# Minibinder design against a bacterial PD(D/E)XK endonuclease domain-containing protein

The target is a PD(D/E)XK endonuclease domain-containing protein from bacteria, possibly just one domain of it.

Target sequence: MHIKTKGYIAEMYVAARLIEDGWRVLNPIGENNRYDLVAEKDGKFVRIQVKYVTPKNGAMDVNCRSSNNWSVLSYSAKEIDVIAAFNPEDKLIYYIPVSEINKCTFKLRIKPTKNRQKLKVHLTDDFVKLKF

Starting binder: MLEIVKFFVRIFFKRNGGGNPKYYYVFKNFFRKFLKIVEQDDEDDDDREDEVEPFAEAFLFLLRRILDR

Backbone model:
């Protein structure tokens, strides 16, 4: 599947789930935007970058680099607020605030490991709601 | 398929002309992207034909949320 098509699919599922959760969803016009969607509720605006992330080995590895790979700072709070990670296998969506991102890749584990390594482990269950 | 989608677009714009909900911009943007994928399938190999069904599924999922809510 073409990378552009994956992006469109993820955007549509994220938009639909946000609408279902009571948000208004806005699309920016043009191709130069750092975010794909804006979610609005009660006058609050959240700038969202959408990612299509197929899980591997029980985890989703979310790439937090900008499209130009210049700097991870392209996803700073000045440009976007949240990364929405879409899992195509179950159609579920996880919302990662930019404030929690300190690496080029953010790993979400779908299930805990058998050894229960809890330090520095981000579970999908902790990111299921868009918090504002 | 294409004619059905064009018909729904006309109904949406007509029916919500007095109320301009933000949902129209989302619908119009994804509808245009759907048309681009459909047009690309005319000359492409089997891998590109496999893209239309997942895209249409996602588009209908979104459309139902716009119509119901």

Every structure and effect described here is a computed prediction, and none rests on a binding measurement.

## 1. F30L

The binder's Phe30, in helix 2, becomes leucine. Its original contacts are unknown because the starting design has no reliable docking position. The swap is predicted to weaken binding and is dropped. The variant does not dock convincingly either, so contacts cannot explain the result.

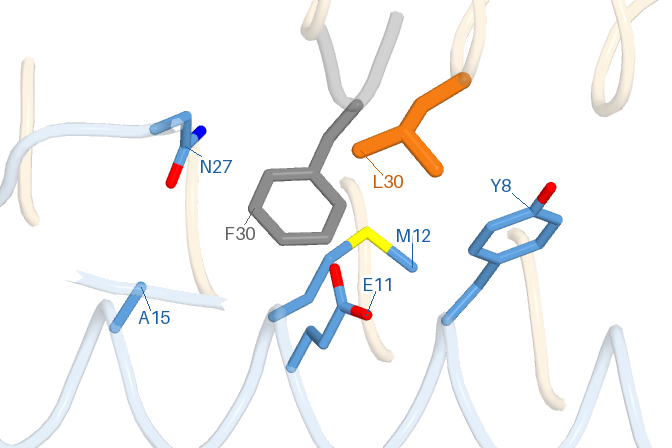
F30L, with the old side chain in gray, the new one in orange and the target's Tyr8, Glu11, Met12, Ala15 and Asn27 in blue. Throughout, dashed lines are the polar contacts of just the one model drawn; the text follows the consensus of the predictions, so the two can differ.

## 2. K22P

Proline replaces Lys22, a loop residue of the same unplaced binder. This is predicted to strengthen binding, and the variant becomes the best design so far. The binder now docks through helices 2 and 3, although Pro22 makes no lasting contact with the target. Proline restricts the backbone, so it may help by steadying the loop ahead of helix 2.

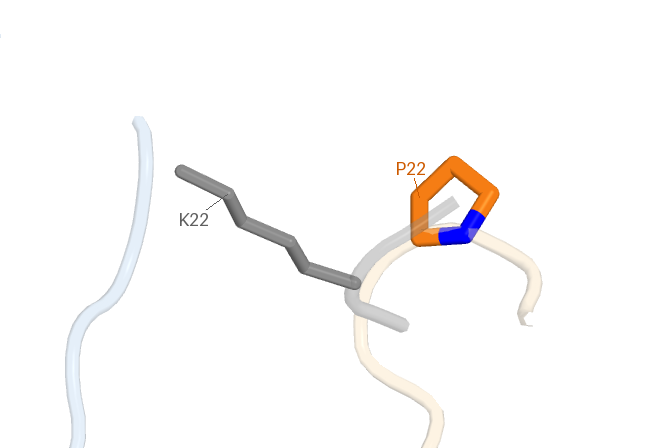
K22P, with the old binder laid onto the new pose and no target residue near enough to draw.

## 3. F30L/F55V

The binder's Phe30 rests against the target's Tyr8, Glu11 and Met12, while Phe55, in helix 3, meets Tyr8 and Met12. Replacing both is predicted to weaken binding sharply, and neither swap is kept. The variant loses its defined placement, perhaps because two smaller side chains leave that shared surface poorly covered.

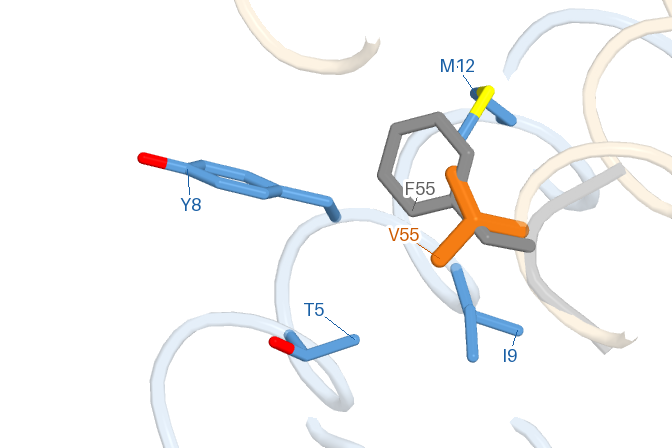
F55V near the target's Thr5, Tyr8, Ile9 and Met12.

## 4. F55S/A58R/R65Y

In binder helix 3, Phe55 covers the target's Tyr8 and Met12, and Ala58 sits against Ile9, Met12 and Tyr13. Arg65 touches the target's Ala16 and forms a salt bridge with Glu20, but lies near the like-charged Arg17.

Predicted binding weakens greatly, and the variant is discarded. No dependable complex emerges. Polar serine and long, charged arginine probably suit this hydrophobic patch badly, though no swap is tested alone.

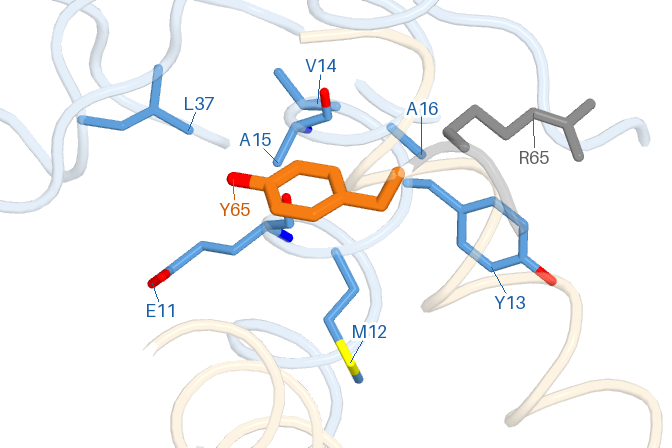
R65Y, laid onto the earlier design's pose, with target residues including Met12, Tyr13, Ala15 and Ala16.

## 5. A58L/L62F

Two binder side chains grow: Ala58, against the target's Ile9, Met12 and Tyr13, and Leu62, against Met12, Ala15 and Ala16. The pair is predicted to weaken binding severely and is set aside. Docking becomes uncertain. Crowding is plausible, especially where only an alanine methyl sat before.

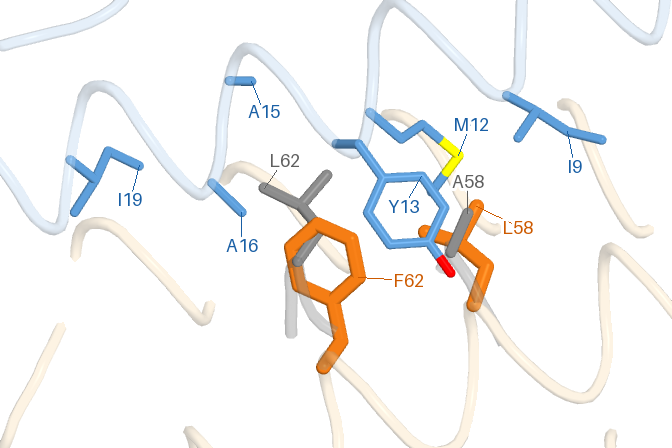
A58L/L62F among the target's Ile9, Met12, Tyr13, Ala15, Ala16 and Ile19.

## 6. R65H/R69I

The binder's Arg65 lies on the target's Ala16, between attractive Glu20 and repulsive Arg17. Its terminal Arg69 touches the target's Ile19 and hydrogen-bonds to that residue's backbone.

Predicted binding hardly changes, so the best design so far stands. His65 contacts Ala16 and Glu20, while Ile69 has no stable partner. Relief from repulsion may offset the lost bonds, or those exposed bonds may be worth little.

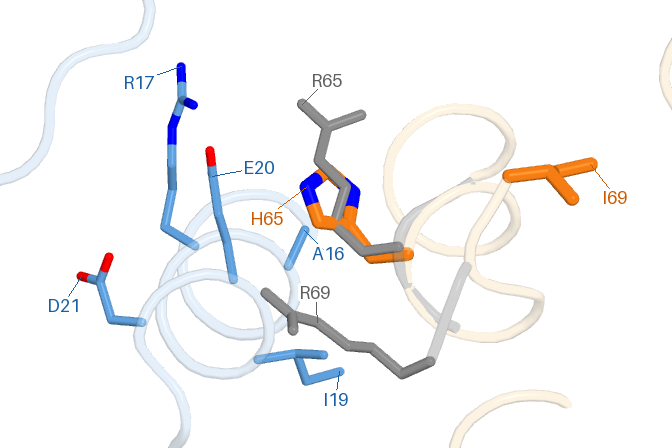
R65H/R69I beside the target's Ala16, Arg17, Ile19 and Glu20.

## 7. Y23F/D50Q

The binder's Tyr23, in helix 2, contacts the target's Ile19 and Val25 and hydrogen-bonds to the Val25 backbone. Asp50, in helix 3, only grazes the target's Met1. These swaps are predicted to weaken binding and are not retained.

Phe23 merely brushes Val25, and Gln50 stays marginal. The binder's Ile37 gains contact with the target's Tyr8, but its Glu51 loses a hydrogen bond to His2. The missing bonds may account for the decline in this pose.

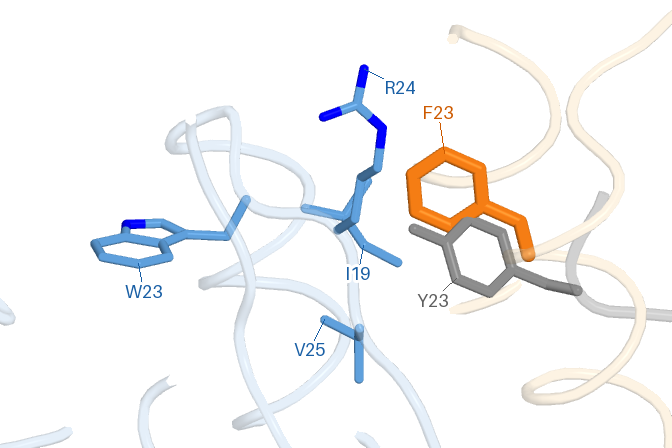
Y23F near the target's Ile19, Trp23, Arg24 and Val25.

## 8. F30L/E57P/R69F

The binder's Phe30 covers the target's Tyr8, Glu11 and Met12, Glu57 skims Tyr13 and Lys91, and Arg69 holds Ile19. A large weakening of binding is predicted, and all three swaps are dropped. The variant has no credible docked position. Proline may disrupt helix 3, and F30L has already fared poorly alone.

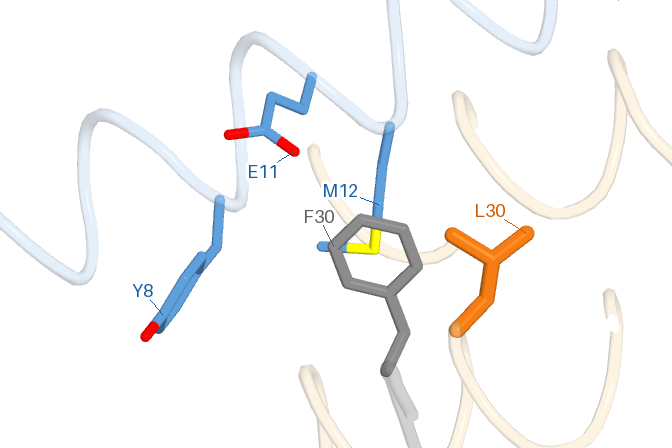
F30L, laid onto the earlier design's pose, with the target's Tyr8, Glu11 and Met12.

## 9. D45E/E57I/F61K

The binder's loop residue Asp45 lightly touches the target's His2, as Glu57 does Tyr13 and Lys91. Phe61, in helix 3, lies against the target's Tyr13, Ala16 and Arg17.

The combination is predicted to weaken binding markedly and is rejected. Its placement is unresolved. Lys61 would bring positive charge near Arg17 and remove hydrophobic cover, a possible but unisolated cause.

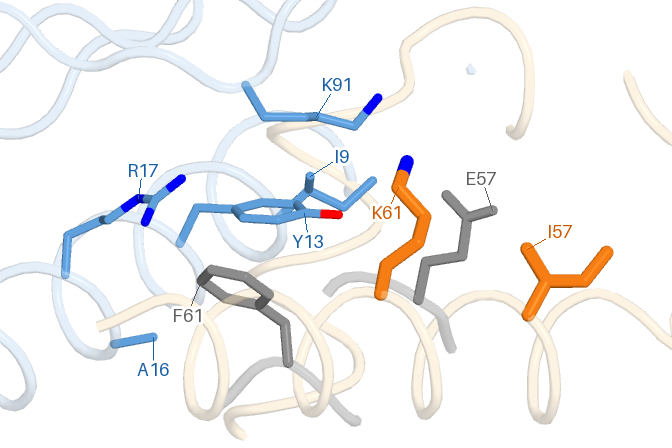
F61K and E57I, laid onto the earlier design's pose, near the target's Ile9, Tyr13, Ala16, Arg17 and Lys91.

## 10. Y23L/A58W

The binder's Tyr23 meets the target's Ile19 and Val25, and Ala58 nestles against Ile9, Met12 and Tyr13. With both swapped, binding is predicted to weaken drastically, so neither stays. The model again finds no convincing fit. Every enlargement of Ala58 has accompanied this result, suggesting little room there, though Tyr23's bond is also removed.

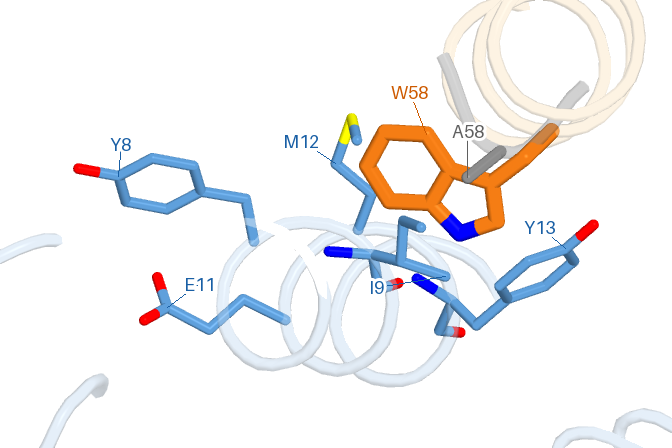
A58W, laid onto the earlier design's pose, among the target's Tyr8, Ile9, Glu11, Met12 and Tyr13.

## 11. F61V/R65A/R69Q

The binder's Phe61 touches the target's Tyr13, Ala16 and Arg17. Arg65 pairs with Glu20 beside Ala16 and Arg17, and Arg69 bonds to the Ile19 backbone. These swaps are predicted to strengthen binding, and all three enter the best design so far.

Val61 keeps Tyr13, Ala65 lies against Ala16 and Ile19, and Gln69 still touches Ile19. Smaller, uncharged side chains may let the helix settle closer without repelling Arg17, although their separate contributions are unknown.

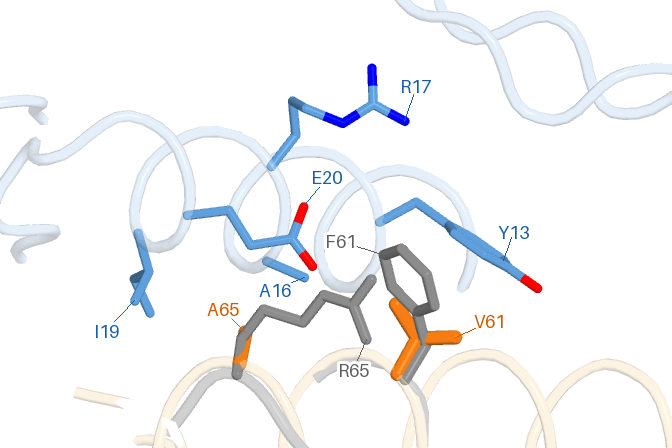
R65A and F61V facing the target's Tyr13, Ala16, Arg17, Ile19 and Glu20.

## 12. N29V

The binder's Asn29, in helix 2, makes glancing contact with the target's Asn27. Valine leaves predicted binding essentially unchanged and is not adopted. Val29 finds no consistent partner, and the binder's Val26 loses touch with Asn27. This edge of the interface seems to contribute little.

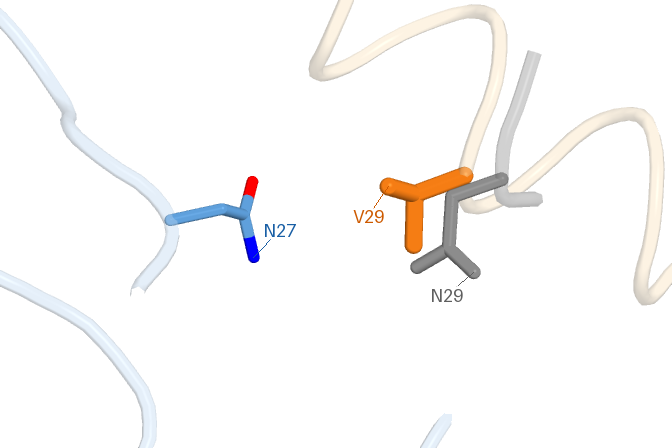
N29V near the target's Asn27.

## 13. E49Y/E51F

In binder helix 3, Glu49 has no regular target contact. Glu51 lies against the target's Met1, His2 and Thr5, hydrogen-bonding to Thr5 and to both the side chain and backbone of His2. The pair is predicted to weaken binding and is dropped.

Tyr49 stays unengaged, Phe51 retains only Thr5, and the binder's Pro54 leaves Met1. New contacts from the binder's Ile37 to Thr5 and Phe55 to Ile9 apparently cannot replace the hydrogen bonds.

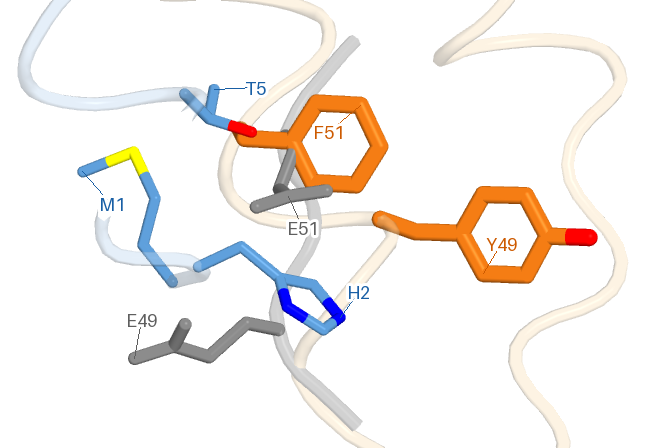
E51F and E49Y with the target's Met1, His2 and Thr5.

## 14. N29V/F55I

The binder's Asn29 brushes the target's Asn27, and Phe55 covers Tyr8 and Met12. Predicted binding strengthens, making this variant the best design so far.

Ile55 adds the target's Ile9 to those partners, and Val29 takes over Asn27 from the binder's Val26. The binder's Phe30 gains Ala15 and Leu37, while Val26 replaces Tyr23 against Val25, ending Tyr23's hydrogen bond. Since N29V alone was neutral, F55I probably drives the gain. Isoleucine may fit better than a ring while filling more space than valine or serine.

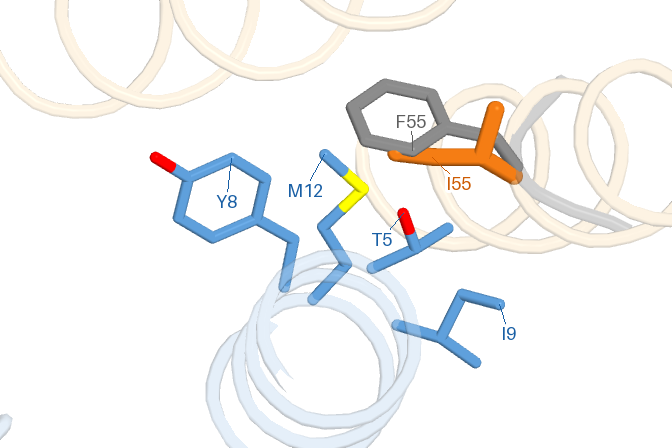
F55I among the target's Thr5, Tyr8, Ile9 and Met12.

## 15. Y23F/I37A

The binder's Tyr23 now touches only the target's Ile19, while Ile37, in helix 2, rests on Thr5 and Tyr8. This variant is predicted to weaken binding substantially and is discarded.

Phe23 keeps Ile19, but Ala37 scarcely reaches its partners. The binder's Glu51 also loses its packing against His2 and its hold on Thr5. Ile37's bulk therefore seems to support the neighboring polar contacts.

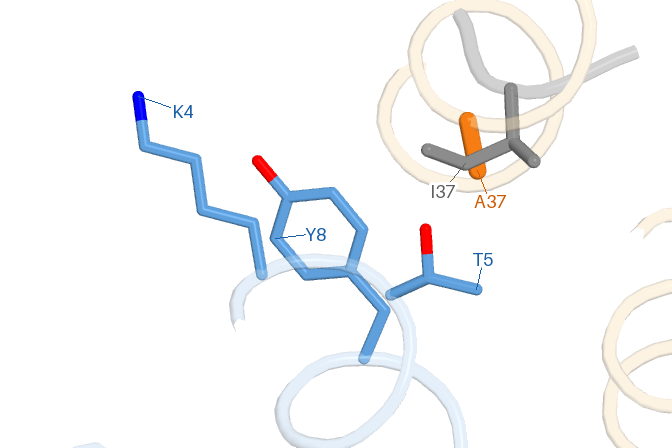
I37A beside the target's Lys4, Thr5 and Tyr8.

## 16. E51N/I66L

The binder's Glu51 grips the target's Met1, His2 and Thr5, while Ile66, in helix 3, just reaches Ile19. Little change in binding is predicted, and the best design so far remains.

Asn51 preserves hydrogen bonds to Thr5 and the His2 backbone, suggesting that charge is dispensable here. Leu66 stays peripheral. The binder's Ile37 gains the target's Lys4, while its Tyr23, Val26 and Phe30 lose Ile19, Val25 and Leu37, respectively.

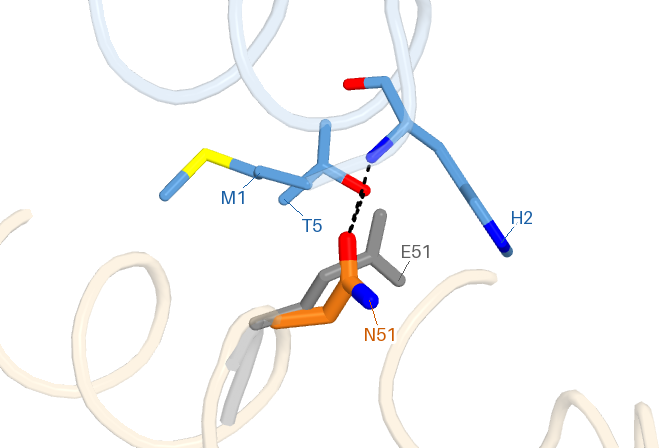
E51N with the target's Met1, His2 and Thr5.

## 17. Y23F/L62F

The binder's Tyr23 touches the target's Ile19, and Leu62 lies over Ala15 and Ala16. Together the swaps are predicted to strengthen binding, and both join the best design so far.

Phe23 keeps Ile19, and Phe62 spans Ala15 and Ile19, although the binder's Val26 and Phe30 lose Val25 and Leu37. Unlike in variant 7, Tyr23 has no hydrogen bond to the target to give up. Phe62's fit also points toward A58L as the trouble in variant 5, though the surrounding residues have since changed.

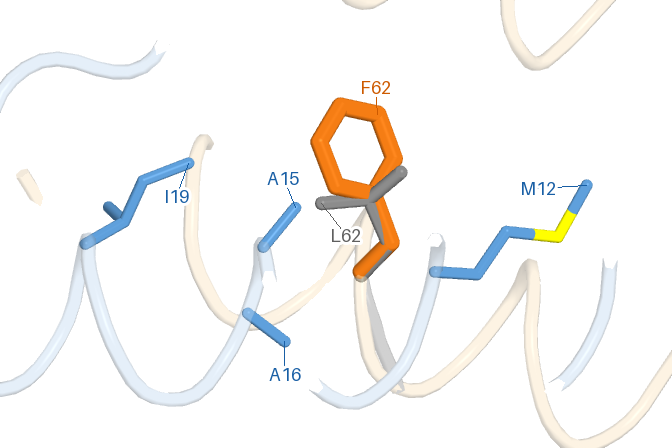
L62F against the target's Met12, Ala15, Ala16 and Ile19.

## 18. R10E/K36E

The binder's Arg10, in helix 1, makes no persistent target contact, and Lys36, in helix 2, sits near the target's like-charged Lys4. Reversing both charges leaves predicted binding about level, and neither swap is kept.

Glu10 remains unengaged. Glu36 contacts Lys4 and Tyr8, forming a salt bridge with the first and a hydrogen bond with the second. The contacts do not explain why this brings no gain.

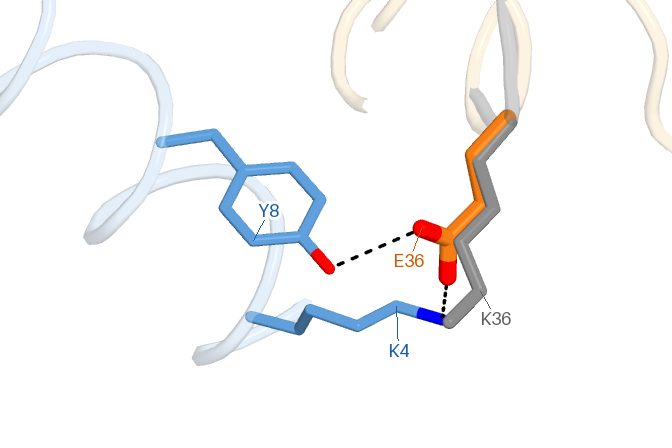
K36E beside the target's Lys4 and Tyr8.

## 19. E51N/I66L

This pair returns on the updated binder, where Glu51 still bonds to the target's His2 and Thr5, and Ile66 grazes Ile19. Predicted binding holds steady, and the swaps are left out.

Asn51 again bonds to Thr5 and the His2 backbone. Leu66 now rests on Ile19 as the binder's Phe23 leaves it, and Phe62 gains the target's Met12. These exchanges appear to balance.

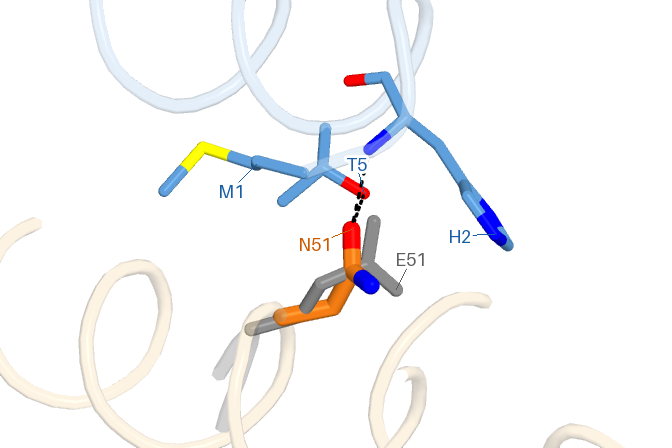
E51N near the target's Met1, His2 and Thr5.

## The final design and what the target favors

The best design overall is variant 17, carrying K22P/Y23F/N29V/F55I/F61V/L62F/R65A/R69Q. It has a confidently modelled interface and is predicted to bind far more strongly than the starting design.

Final binder: MLEIVKFFVRIFFKRNGGGNPPFYYVFKVFFRKFLKIVEQDDEDDDDREDEVEPIAEAFLVFLRAILDQ

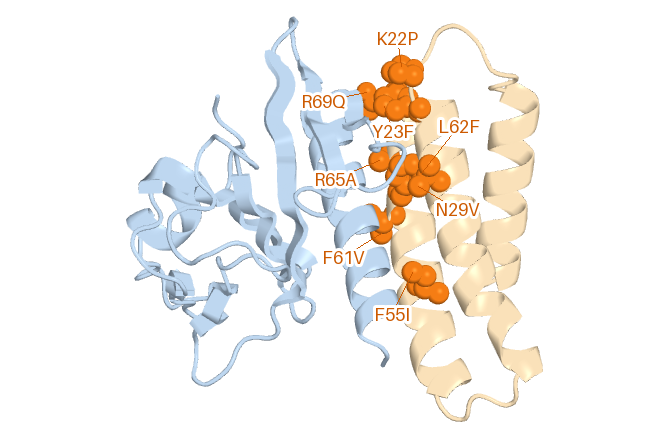
The final complex, with the target in pale blue, the binder in pale orange and side chains that differ from the start as orange spheres.

The predictions favor two binder helices covering the target's largely hydrophobic helical face from Thr5 to Ile19. At its center, the binder's Phe30, Ile55, Ala58 and Phe59 surround the target's Met12. Position 30 appears to prefer an aromatic ring, 55 a sizeable branched side chain and 58 a very small one. Proline at binder position 22 seems to support this arrangement indirectly.

At one end, the predictions favor hydrophobic bulk at binder position 37, against the target's Thr5 and Tyr8, and a hydrogen-bonding glutamate or asparagine at 51, facing His2 and Thr5. At the other, they favor compact, uncharged binder residues at 61 and 65, with phenylalanines at 23 and 62 against the target's Ile19. The binder's Lys33 forms a salt bridge with the target's Glu11, but its value is untested, and variants that add or remove other salt bridges show that such bonds need not decide the outcome.

The predictions argue against enlarging the binder's Ala58, shrinking Phe30 or Ile37, or putting an aromatic ring at 51. Serine at 55, proline at 57 and lysine at 61 also look risky. Most of these cautions come from combined swaps, so they remain inferences.